Reshaping a Nanobody Against a Nuclear Transport Factor 2 Family Protein

A proline set within a helix was the most distinctive residue of the site, presenting a small nonpolar ring among alanines, a leucine and an arginine. It belonged to the target, a nuclear transport factor 2 family protein from Alphaproteobacteria, and the binder was a nanobody. Every structure and outcome described here came from prediction, and none from experiment.

Target sequence: MSESKDAVLRFYEAAASGDPDALAATVHEDFRAEAPPMLPWGGVTEGRDAVIARILPQLAANLNLETLKIASIYGEGEKVFVTLTAETLRGEPVMLGEDWTLRDGKPAAVRVYWFDPRPITDALAD

Starting nanobody: QVQLVESGGGLVQAGGSLRLSCAASESISSLLDVGWFRQAPGPEREFVATILMDNGYTYYRNSVKGRFTISRDNAKNTVYLQMNNMKPEDTAVYYCAAFRPSEGDGPDPILYWGQGTQVTVSS

Numbering ran sequentially along each chain, without an antibody scheme. Initially, binder CDR2 covered the target's proline, P57, while CDR3 lay against target A50, A53 and R54. Each mutant was compared with the parent sequence, meaning the best design up to that point.

What Y59L produced was much tighter predicted binding. In CDR2, the tyrosine had rested on target L56 and P57; leucine kept both and reached P20. The whole binder shifted, bringing its L32 against target P40, W41 and Q58. Binder E44 lost its salt bridge to R48, F47 left P20, and E46 escaped the like charge of target D21. A compact, branched side chain probably let this nonpolar patch seat better. The mutant became the parent sequence.

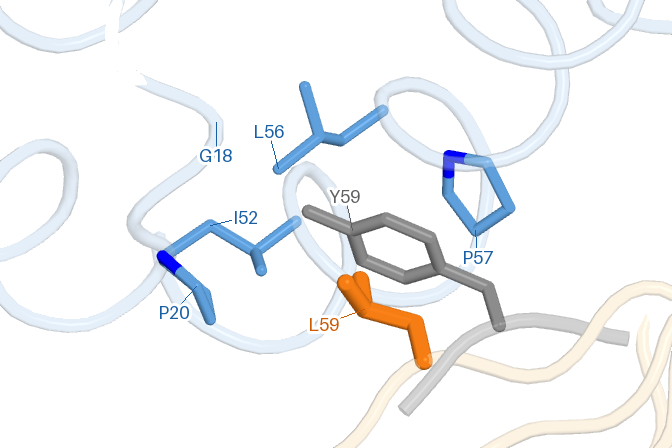
Y59L beside target P20, L56 and P57, with the old side chain gray, the new one orange and target residues blue. In every panel, a dashed line is a polar contact in that particular model; the text counts only contacts that most of the models share.

What D33S and I110L did together was boost predicted binding. In CDR1, D33 had only grazed target A53 and R54 since the shift, and serine grazed just A53. In CDR3, residue 110 stayed on R54 but exchanged target T45 for G43. The E44 salt bridge and the F47 contact with P20 returned. Removing a poorly paired charge may have helped, although neither change was tested alone. Both were carried forward.

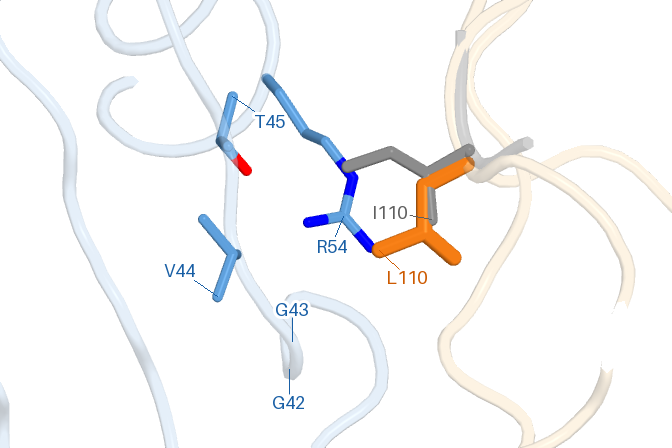
I110L near target G43, T45 and R54.

For the reversal L59Y, the computed verdict was strongly detrimental. Tyrosine touched target P20 and P57 but lost L56, while binder F47 and T50 lost contact with P20 and A53, respectively. The larger ring apparently disturbed its neighbours' fit, and leucine stayed.

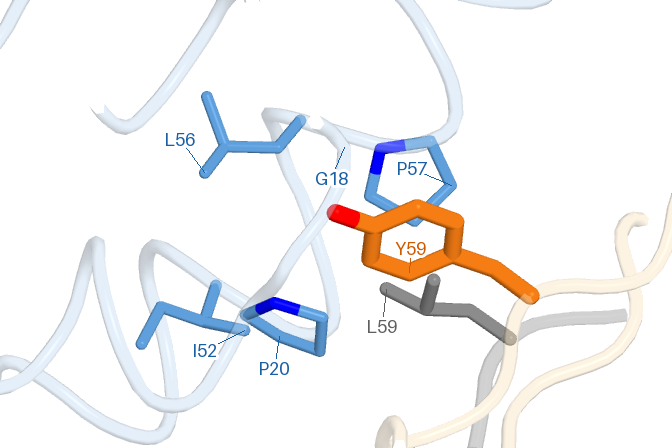
L59Y near target P20, L56 and P57.

The binder bearing L52Y, F99Y and L110I was predicted to engage the target far less tightly than the parent sequence. L52 had covered target P57 and Q58, F99 had covered A50, A53 and R54, and L110 had met G43 and R54. The mutant could not be placed reliably, so its contacts were unknown. Crowding by the tyrosines was plausible but unproven, and the set was dropped.

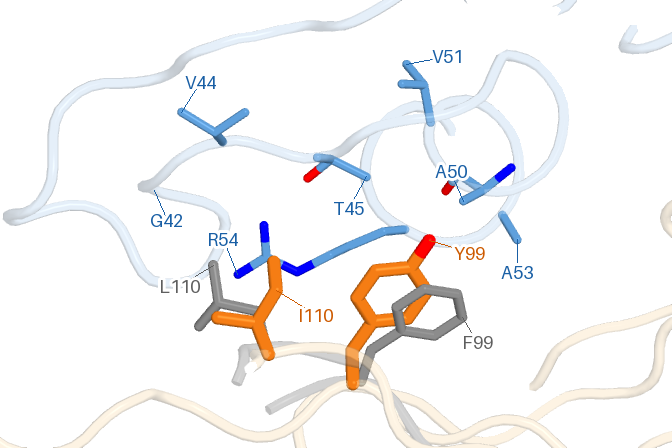
F99Y and L110I laid onto the earlier design's pose, near target T45, A50, A53 and R54.

What M53I and Y57F produced in CDR2 was essentially unaltered predicted binding. Neither residue at binder position 53 held a steady target contact. Phenylalanine at 57 touched target P57 and A60 just as tyrosine had, suggesting that the hydroxyl was dispensable. The E44 salt bridge disappeared without evident cost. The parent sequence was retained.

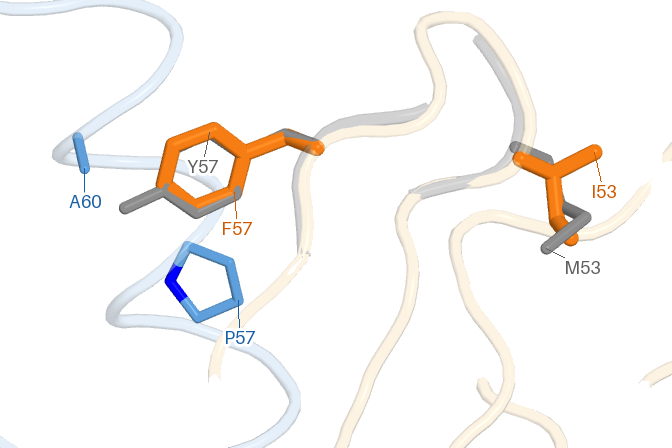
Y57F and M53I, with target P57 and A60.

Combining M53I and Y57F with F99T strengthened predicted binding. Since the pair alone had been neutral, the gain pointed to F99T, at least in this background. Threonine gave up target A50 but kept A53 and R54, and binder F57 moved to A60 and A61. Binder S33 now hydrogen-bonded to the A53 backbone, L111 reached A50 and W113 reached D49, although L32 left W41 and Q58 and F37 left A50. The smaller side chain probably let the surrounding residues approach the helix. All three changes entered the parent sequence.

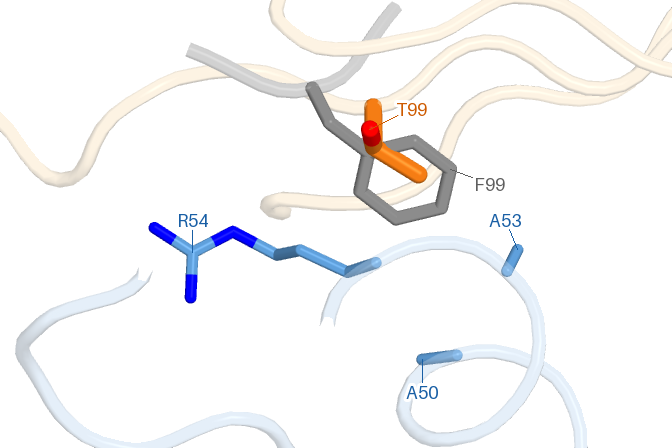
F99T beside target A50, A53 and R54.

The computed verdict on S102Y, in CDR3, was inconsequential. Serine had only brushed target G42, G43 and R54. Tyrosine lay against P37, G42 and G43, and its backbone hydrogen-bonded to that of P40. Binder L32 regained W41 and Q58 but lost R54. The added contact with the target's loop brought no net benefit, and serine was kept.

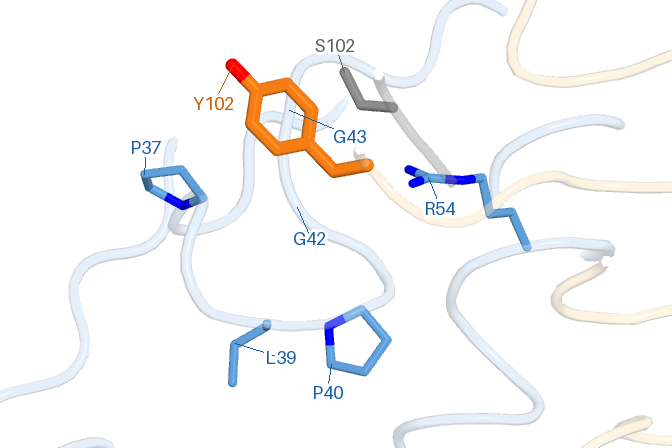
S102Y near target P37, P40, G42 and G43.

With S33N, F57S and T99N, the binder was expected to hold the target far less tightly than the parent sequence did. N33 kept the bond to the target's A53 backbone, touched P57 and added a hydrogen bond to Q58. N99 left A53 but hydrogen-bonded to R54. However, serine at 57 lost the ring's contacts with A60 and A61, and binder L52 slid from P57 and Q58 to A61. The new polar bonds probably could not repay the lost nonpolar cover, though blame could not be divided. The mutant was discarded.

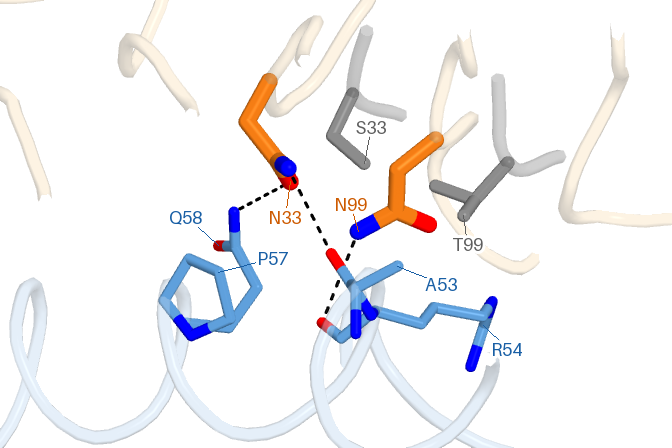
T99N and S33N with target A53, R54, P57 and Q58.

What T50D, L52P and L110T produced was much weaker predicted binding. Binder T50 and L52 had both rested on target P57, and L110 on R54, but the mutant had no dependable placement. A charge beside the proline ring, a constrained CDR2 backbone or a shorter side chain against R54 could each have been responsible. None was kept.

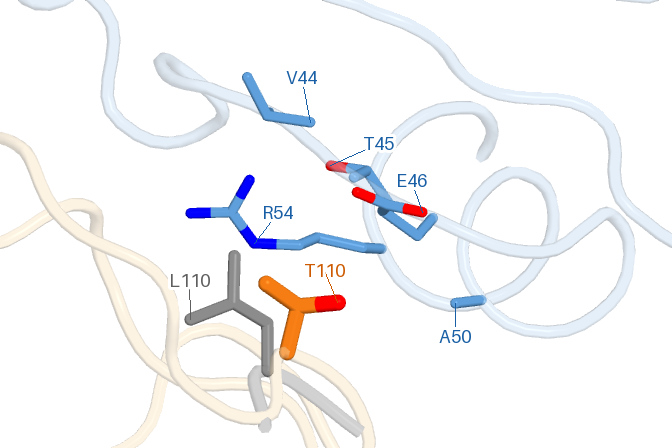
L110T near target T45, A50 and R54.

What S102F did was leave predicted binding about as it was. Like tyrosine, phenylalanine replaced serine's glancing contacts with a fuller fit against target P37, G42 and G43 and a backbone hydrogen bond to P40. With or without a hydroxyl, a ring here seemed to add little, so serine remained.

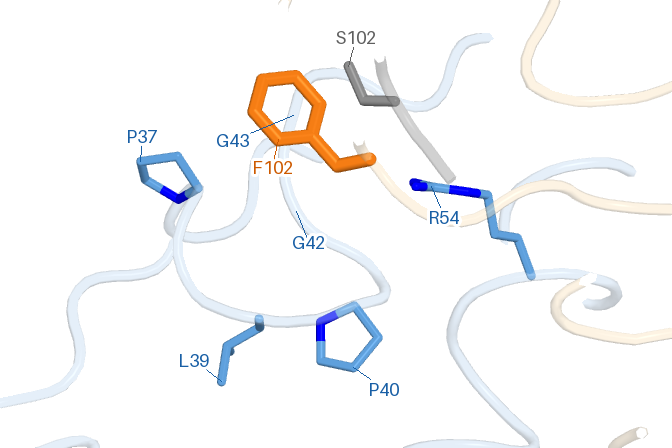
S102F near target P37, P40, G42 and G43.

The modelled verdict on T50P was strongly detrimental. Both residues touched target P57, and binder N62 even gained a backbone hydrogen bond to D21, so the contacts did not explain the loss. Proline lacks an amide hydrogen and may have strained the base of CDR2. Threonine stayed.

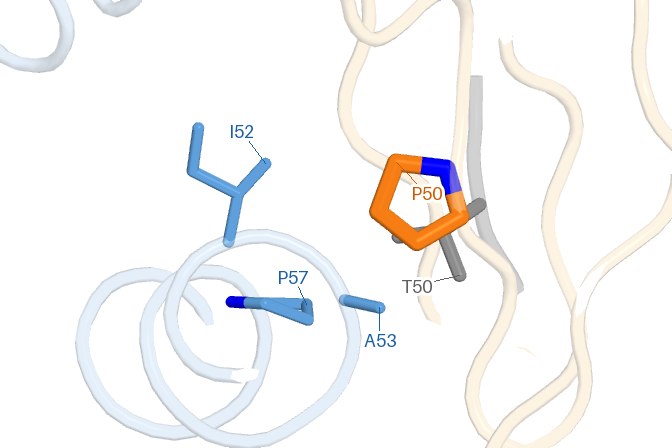
T50P beside target I52, A53 and P57.

The binder bearing L32I, S102E and L111F was predicted to engage the target much less tightly than the parent sequence. L32 had met target P40 and R54, S102 had skimmed the loop, and L111 had covered D49 and A50. No reliable complex emerged, leaving the effects of altered branching, added charge and extra bulk unresolved. The set was dropped.

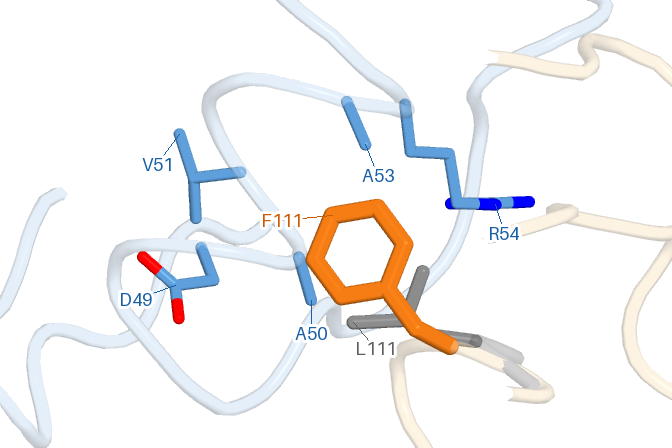
L111F laid onto the earlier design's pose, near target D49, A50 and R54.

Together, T50M, L59W and S102H produced much weaker predicted binding. Methionine added target A53 to its contact with P57, tryptophan added P20 and A60 to L56 and P57, and histidine settled on G42 and G43. More contact thus did not mean a better fit. Tryptophan was a reasonable suspect, given tyrosine's behaviour at 59, but it was not isolated. The parent sequence stood.

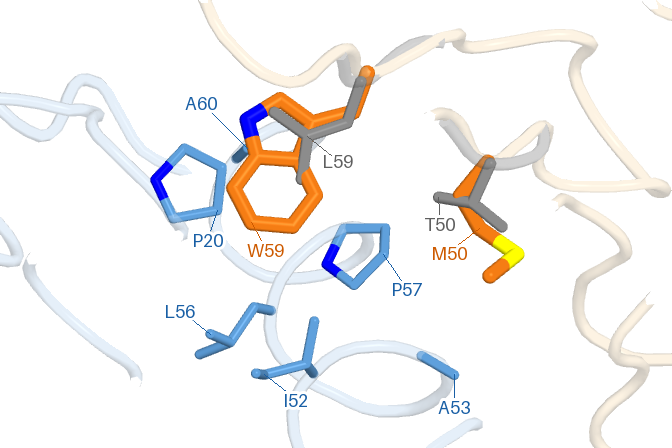
L59W and T50M among target P20, A53, L56, P57 and A60.

What the reversals I53M, L59Y and T99F did was sharply reduce predicted binding. Residue 53 still had no steady partner, Y59 touched target P20, L56 and P57, and F99 touched A53 and R54 as threonine had. Yet the binder shifted, losing the S33 bond to A53 and the W113 contact with D49. This agreed with the earlier inference that rings at 59 and 99 hindered close seating. The reversals were not kept.

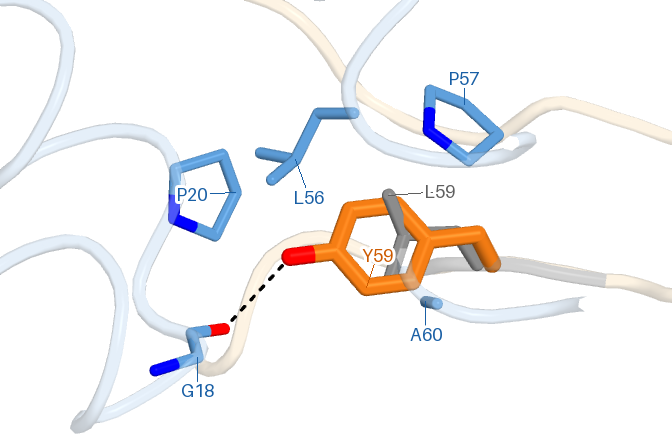
L59Y near target P20, L56, P57 and A60.

For L32P, in CDR1, the computed verdict was strongly detrimental. Leucine had spanned target P40 and R54, whereas proline made no steady contact. Binder R100 also lost its backbone hydrogen bond to R54, although L110 gained T45. Lost reach and a constrained loop probably both mattered, and leucine was retained.

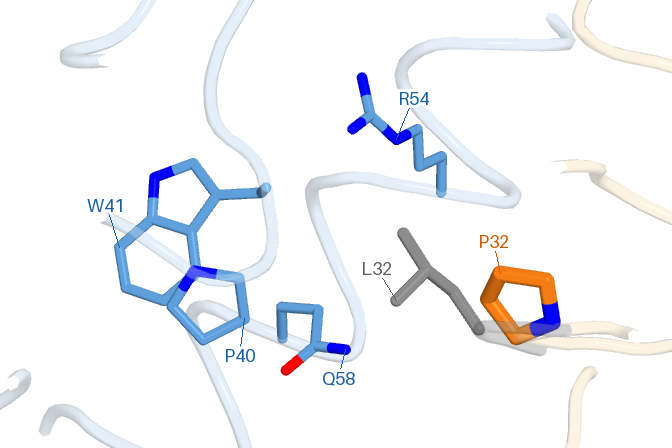
L32P near target P40, W41 and R54.

The best design overall carried D33S, M53I, Y57F, Y59L, F99T and I110L. It had a confidently modelled interface and was predicted to bind far better than the starting nanobody.

Best design: QVQLVESGGGLVQAGGSLRLSCAASESISSLLSVGWFRQAPGPEREFVATILIDNGFTLYRNSVKGRFTISRDNAKNTVYLQMNNMKPEDTAVYYCAATRPSEGDGPDPLLYWGQGTQVTVSS

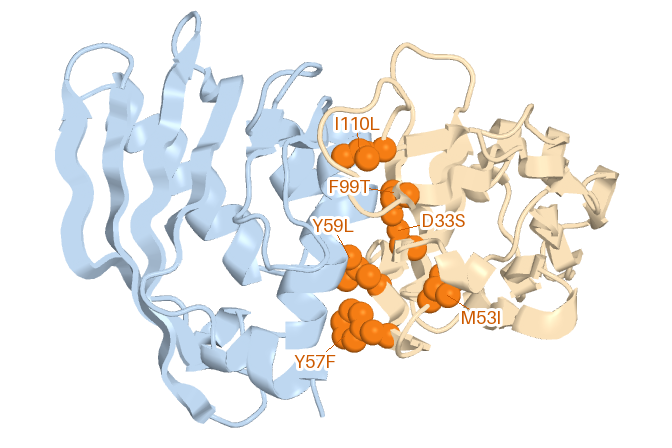
The whole final complex, with the target pale blue, the binder pale orange and side chains differing from the start as orange spheres.

For this target, the predictions favored close, largely nonpolar cover of the helical surface from D49 to A61. The clearest preferences were for leucine at binder position 59, against target L56 and P57, and a small threonine at 99, against A53 and R54. Binder T50 and L52 covered P57, either aromatic ring tried at 57 served near A60, and L32 linked P40 with R54. Binder S33 bonded to the A53 backbone, while L110 and L111 covered R54, D49 and A50. Framework F37, F47 and W113 extended the surface, with salt bridges from binder E44 and R61 to target R48 and D21.

The predictions argued against aromatic bulk at 59, probably also at 99, and against proline at 32 or 50. Rings at 102 were tolerated but unrewarded, and extra hydrogen bonds did not rescue a mutant that had lost its nonpolar cover around P57 and A60.